Designing a nanobody against a bacterial glutaredoxin

The target is a bacterial glutaredoxin, with this sequence: MASVIIYTTNSCPYCKAAKNLLHSKGIPYQEINVEEDQTKRKWLTQVTGQRTVPQIFINDKSIGGFQELSELDQEGKLDGMLV

The starting binder is a nanobody, numbered sequentially along its chain: QVQLVESGGGLVQPGGRLRLSCAASGFTSSILAMQWYRQSPGTERELVAAIYSRTGKTDYGDSVKGRFTISRDNAKTTVYLEMNSLKPEDTATYYCSAGTIREPYWGRGTQVTVSS

Modelled complex:
């Protein structure tokens, strides 16, 4: 079973856009809000090199943020990653 | 069995160069980043260099920028640290680390000593 995890903060427009995209495609996901979790934010930066949210993981692989998720969807590759 | 095995350490004169290698094996989770840390006795481990699996982007500690280069092989299972213009303050145990979605994994370390 595929897993989708999205790390977010409050008042994050790109986080909202990413969740809307996942919802529109019927893709279940786990959201982890890191607004008040400095340790988790540091860990995310250390393992991805990305300081910003959203940070999206599919099957334990980093996908990047909303732009990268949107590109995968536009290229028709997203559904294949979820099987 | 998850393993990270460092090699390439040794004794070198100031201004010299070394190449460290770290071979990763036995991982069942995706490796998100490979990193080099170093530690001298009585200090905390400090980040030396990182390379990120998704982008290939690299980051360096301020004290080694321009002198050290991290890279990886095509199979993405071995990471290297090219160390140039070595200084006595680079003397430390160098540790390879692999970041996953869970906890980081660490190698046993390899000693680098820069001395006349």
């Amino acid at each position: 079973m595929a897993s989708v995890i999205i790390y977010t903060t409050n008042s994050c427009p790109y986080c909202k856009a990413a969740k809307n995209l996942l919802h529109s495609k019927g893709i279940p996901y786990q959201e982890i809000n890191v607004e008040e979790d400095q340790t988790k934010r540091k860990w995310l930066t250390q393992v991805t090199g990305q300081r910003t949210v959203p940070q999206i993981f599919i099957n334990d692989k980093s996908i990047g943020g909303f732009q990268e998720l949107s590109e995968l969807d536009q290229e028709g590759k997203l559904d294949g990653m979820l099987v | 069995q998850v393993q990270l095995v460092e090699s390439g350490g040794g004794l070198v004169q100031p201004g010299g160069r070394l190449r460290l290698s770290c071979a990763a094996s036995g991982f069942t989770s995706s490796i998100l980043a490979m990193q080099w840390y170093r530690q001298s006795p009585g200090t905390e481990r400090e980040l030396v260099a990182a390379i990120y699996s998704r982008t290939g982007k690299t980051d360096y500690g301020d004290s080694v920028k321009g002198r050290f280069t991290i890279s990886r092989d095509n199979a993405k299972t071995t990471v290297y640290l090219e160390m140039n213009s070595l200084k006595p303050e680079d003397t430390a145990t160098y540790y390879c680390s692999a970041g996953t979605i869970r906890e980081p994994y660490w190698g046993r370390g390899t000693q680098v000593t820069v001395s006349s």

All the structures and outcomes we discuss are computed predictions, and nothing has been measured in an assay.

We begin with L32F, in the binder's CDR1. The leucine packs against the target's V47, on a helix, and F57 and K61, on strands. This variant is predicted to bind far more loosely than the starting design, which is our template, the best design so far. No reliable pose emerges, so we have no new contacts to read. Perhaps a rigid ring cannot fit where leucine does. We keep L32.

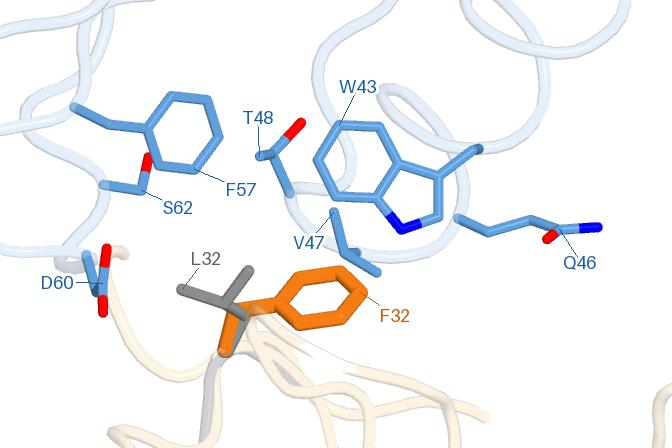
L32F laid onto the template's pose near target V47 and F57, with the old side chain gray, the new one orange and target residues blue. In every panel, a dashed line is a polar contact in that particular model; the text goes by what most predictions agree on, which may be fewer bonds.

Next is S30G, also in CDR1, where the serine only grazes the target's N59, D60 and K61. Carrying S30G, the modelled complex appears about as stable as the template. Glycine retains just a faint touch on D60, which suggests that the serine side chain contributes little. The template is unchanged.

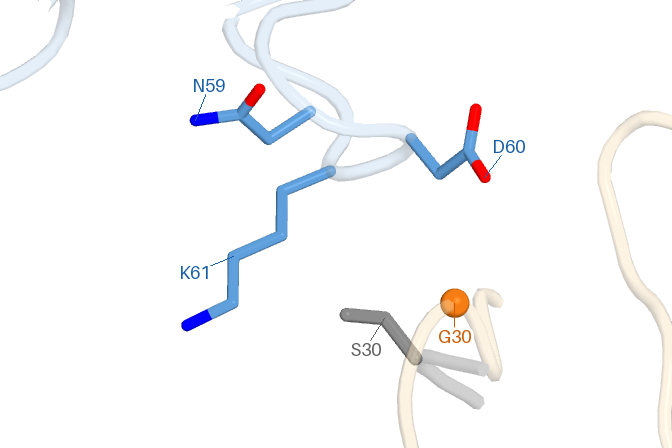
S30G beside target N59, D60 and K61.

Over in CDR3, T100P replaces a threonine that lightly brushes the target's W43 and V47. In this variant, predicted recognition of the target is far poorer, with no dependable pose. Such light contacts hardly explain the loss. Proline restricts the backbone and removes its amide hydrogen, so the shape of the loop may be what suffers. T100 stays.

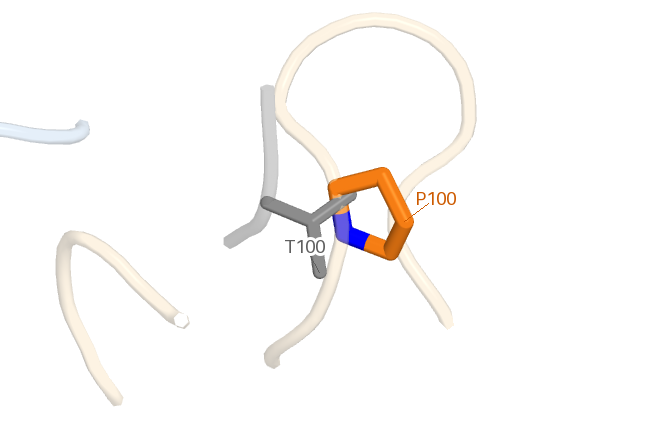
T100P laid onto the template's pose, with no target residue close enough to be drawn.

S30R puts a long, positive side chain in place of the serine that skims target N59, D60 and K61. The binder is expected to be much looser than the template, and it finds no convincing placement. You might have hoped for a salt bridge to D60, but K61 is right next door. Repulsion from that lysine is one possible reason, and we leave the arginine behind.

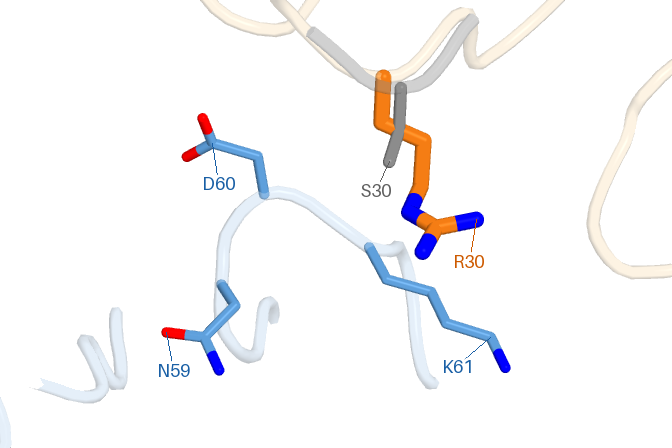
S30R with target N59, D60 and K61.

S30Y offers those same lightly touched target residues an aromatic ring. With this substitution, the computed complex appears more stable than the template. Y30 packs on D60 and K61, and the binder's L32 gains a contact with target S62. A broad, uncharged ring can lie along the carbon chain of a lysine, which plausibly turns a glancing contact into a useful one. S30Y becomes the template.

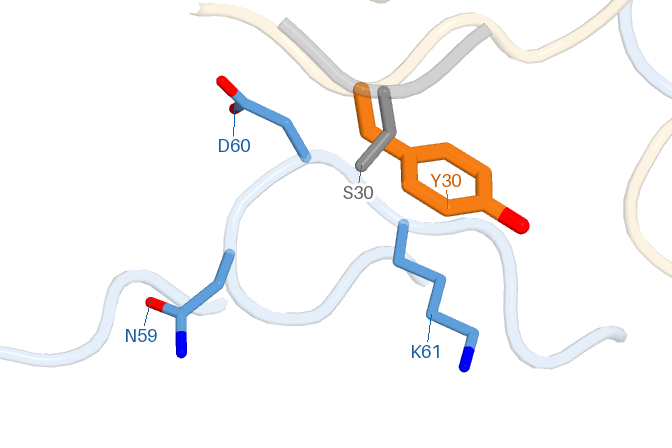
S30Y alongside target N59, D60 and K61.

Now take L32Y, where the binder's leucine lies against target V47, F57, K61 and S62. Recognition is predicted to be far poorer, and no pose can be trusted. Both aromatic replacements have fared alike, so the tyrosine hydroxyl is unlikely to be the main trouble. I infer a snug site that suits leucine's size and shape, and L32 remains.

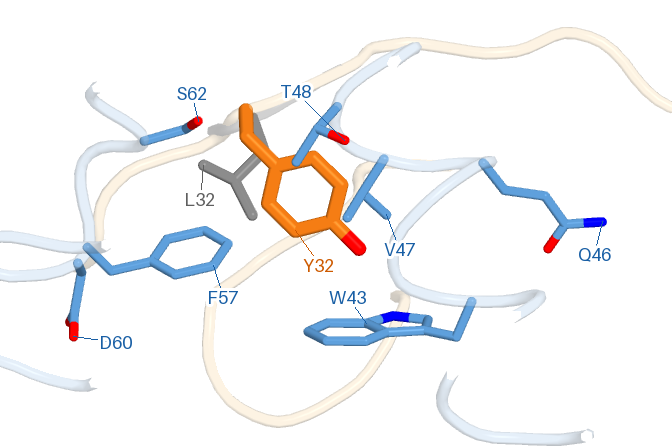
L32Y laid onto the template's pose, among target residues including V47, F57 and S62.

We move to CDR2 for R54I. The binder's arginine runs along a target strand, packing on S62, I63 and G64. This variant is predicted to be far looser than the template, without a credible pose. Isoleucine is shorter, uncharged and branched close to the backbone, and any of those differences could matter. We retain the arginine.

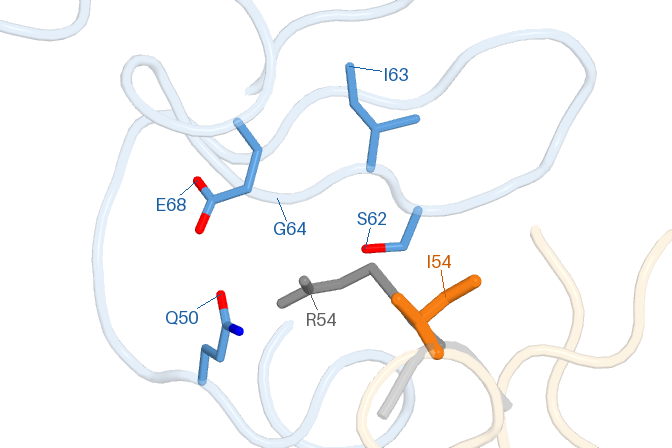
R54I near target S62, I63, G64 and E68.

R54L tests leucine against that same stretch, target S62 to G64. The modelled complex appears less stable than the template, though the drop is smaller than with isoleucine. L54 holds S62 and I63 but loses G64, while the backbone of binder T100 gains a hydrogen bond to target W43. Leucine, branching farther out, may fit more easily than isoleucine and still lack arginine's reach. R54 stays.

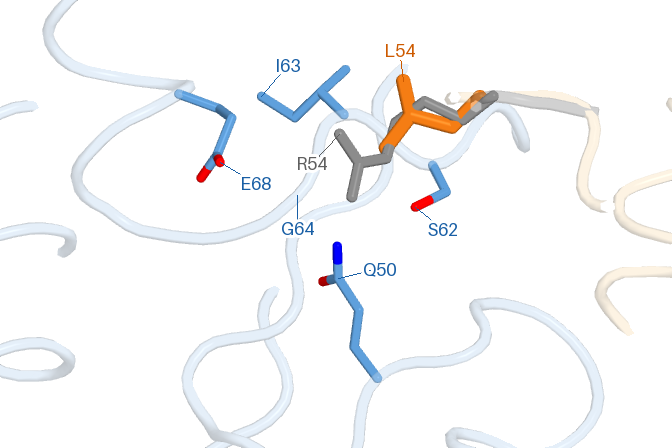
R54L with target S62, I63, G64 and E68.

Also in CDR2, Y52F removes the hydroxyl from a ring that rests on target V47, T48 and G49, where a helix gives way to a loop. Predicted recognition is intact, about level with the template. F52 covers the same residues, and the backbone hydrogen bond from binder T100 to target W43 appears here too. The ring seems to do the work. With no clear gain, we keep tyrosine.

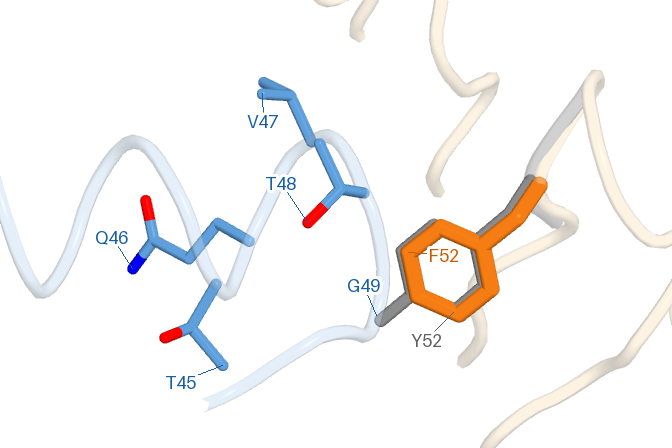
Y52F against target V47, T48 and G49.

Back in CDR3, R102Y replaces an arginine that makes only passing contact with target W43. The binder is predicted to be tighter than the template. Y102 both packs on target D60 and hydrogen-bonds to it. Tyrosine suits such a loop aspartate, with a ring to lean on it and a hydroxyl that can donate a hydrogen bond, and this pairing probably accounts for the gain. R102Y joins S30Y in the template.

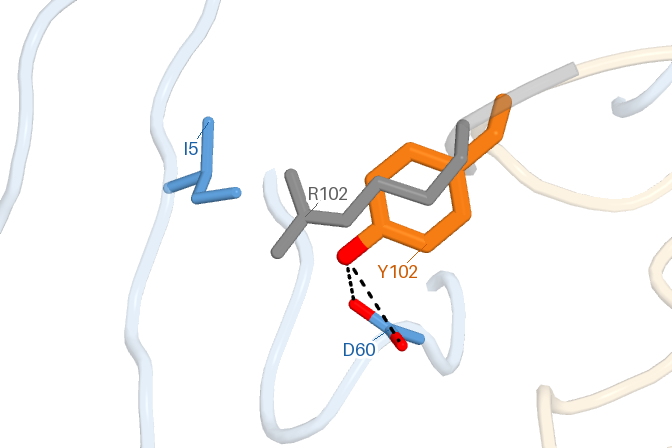
R102Y near target I5 and D60.

Next door is I101L. In the current template, the isoleucine packs on target F57 and D60, and its backbone hydrogen-bonds to W43. Carrying I101L, the computed complex appears more stable. Leucine preserves those interactions and also reaches target Y7, although binder Y30 slips off D60. The two side chains have the same atoms, so the likely explanation is shape: moving the branch outward lets it meet the aromatic Y7 as well as F57. We carry I101L forward.

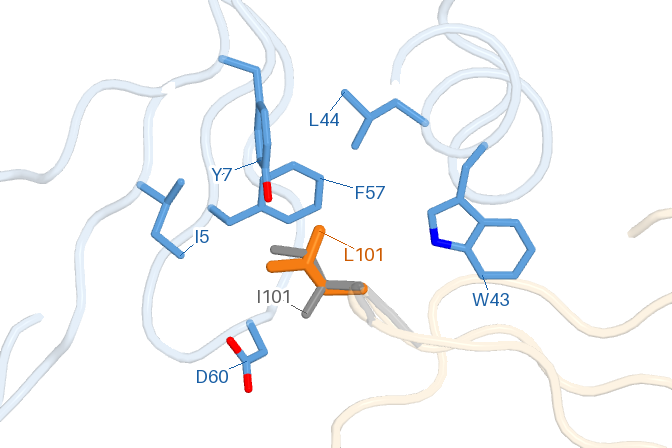
I101L among target residues including Y7, W43, F57 and D60.

Farther along CDR3, P104D changes a proline that sits against target W43. In this variant, recognition is predicted to be far poorer, and the binder has no well-defined pose. Aspartate brings a charge where a nonpolar ring met tryptophan, and it also frees the backbone. Either effect could be responsible. The proline stays.

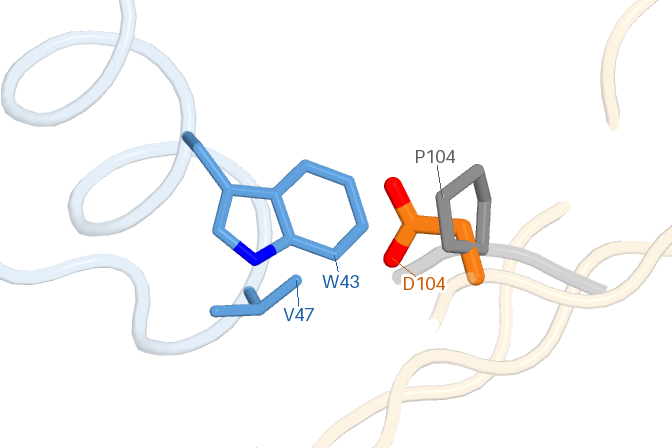
P104D laid onto the template's pose, near target W43 and V47.

Y52V puts a small, branched side chain in place of the binder's ring over target V47, T48 and G49. We get a binder predicted to be far looser than the template. Valine touches only T48, and the losses spread: binder L32 leaves S62, binder R54 leaves G64, and binder Q35, in CDR1, loses its hydrogen bond to the backbone of target Q46. Binder Y30 regains D60 and binder K57 hydrogen-bonds to the backbone of target G49, but these evidently do not compensate. The ring may help seat the whole interface, so we keep it.

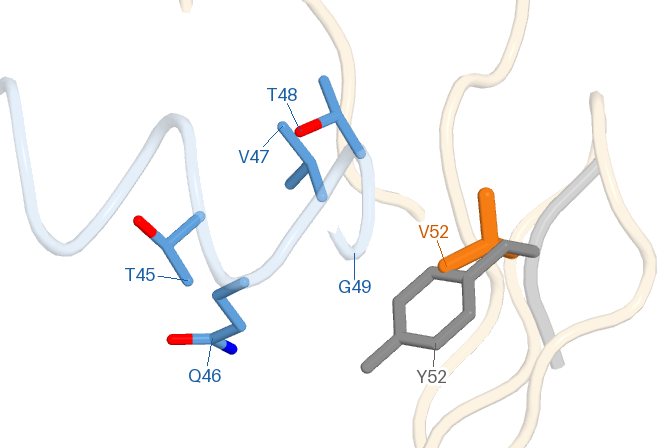
Y52V beside target V47, T48 and G49.

Y30F takes the hydroxyl off the CDR1 tyrosine, which now packs on target K61. The modelled complex appears about as stable as the template. F30 contacts both D60 and K61, while binder L101 loses its contact with D60. This supports the idea that the benefit at position 30 comes from the ring. The template keeps Y30.

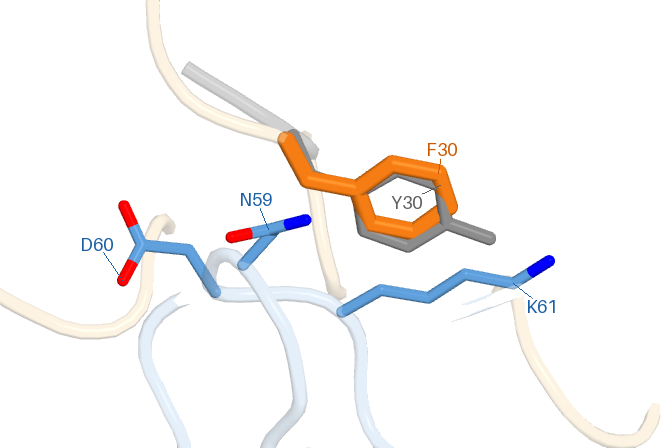
Y30F with target N59, D60 and K61.

We revisit Y52F, now with Y102 and L101 in place and the tyrosine still lying on target V47, T48 and G49. Predicted recognition is again essentially unchanged. Phenylalanine makes the same contacts, so the hydroxyl looks dispensable in both backgrounds. Y52 remains in the template.

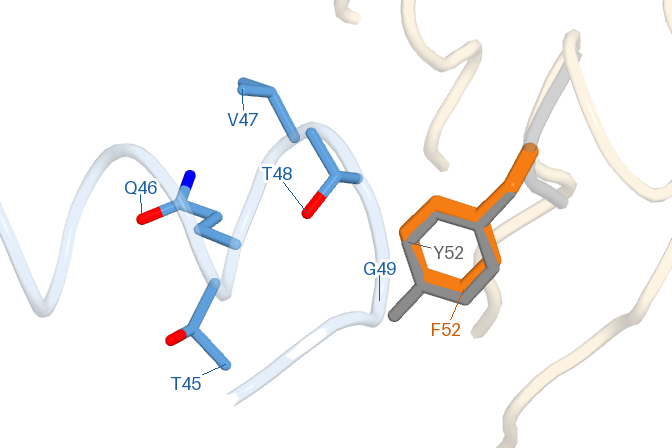
Y52F in the updated template, near target V47, T48 and G49.

R54K keeps the positive charge on the binder side chain that follows target S62, I63 and G64. This binder is expected to be looser than the template. Lysine, like leucine, packs on S62 and I63 but misses G64, and binder L101 loses D60. Charge alone therefore seems insufficient. Arginine's extra length and flat guanidinium group may be what allow it to cover the strand, and we keep R54.

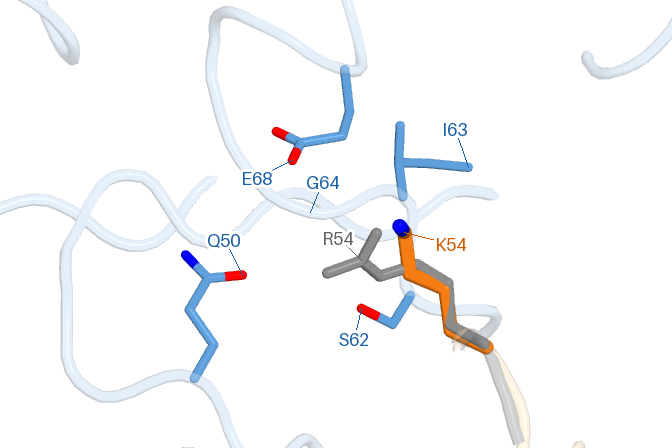
R54K near target S62, I63, G64 and E68.

The best design overall carries S30Y/I101L/R102Y. It is predicted to bind far better than the starting nanobody, with a confidently modelled interface. Here is its sequence: QVQLVESGGGLVQPGGRLRLSCAASGFTSYILAMQWYRQSPGTERELVAAIYSRTGKTDYGDSVKGRFTISRDNAKTTVYLEMNSLKPEDTATYYCSAGTLYEPYWGRGTQVTVSS

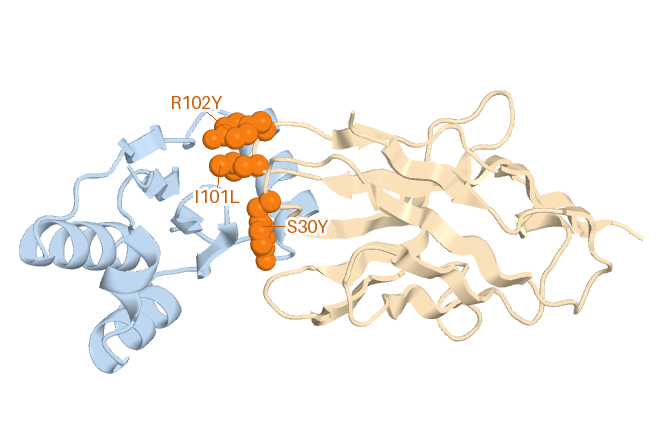
The whole final complex, with the target pale blue, the binder pale orange and the side chains that differ from the start shown as orange spheres.

So what does this target want? The predictions favor a binder that covers the helix bearing W43 and V47, together with the neighboring strands and the D60 loop. In CDR1, they favor leucine at 32, against target V47, F57, K61 and S62, and an aromatic ring at 30, tyrosine or phenylalanine, against K61. Binder A33 on V47 and the hydrogen bond from binder Q35 to the backbone of Q46 are also part of the interface, though neither position was varied.

In CDR2, they favor either of those aromatic rings at 52, over target V47 to G49, and arginine at 54, along S62 to G64. In CDR3, they favor leucine at 101 for target Y7 and F57, and tyrosine at 102 for D60. Target W43 is held by backbone hydrogen bonds with binder T100 and L101, and by packing with P104.

The substitutions to avoid, by these predictions, are aromatic rings at 32, arginine at 30, valine at 52, proline at 100, aspartate at 104, and leucine, lysine or especially isoleucine at 54. What they favor is keeping the close-fitting contacts, refining the shape at 101, and adding rings at 30 and 102, where the original side chains hardly engage the target.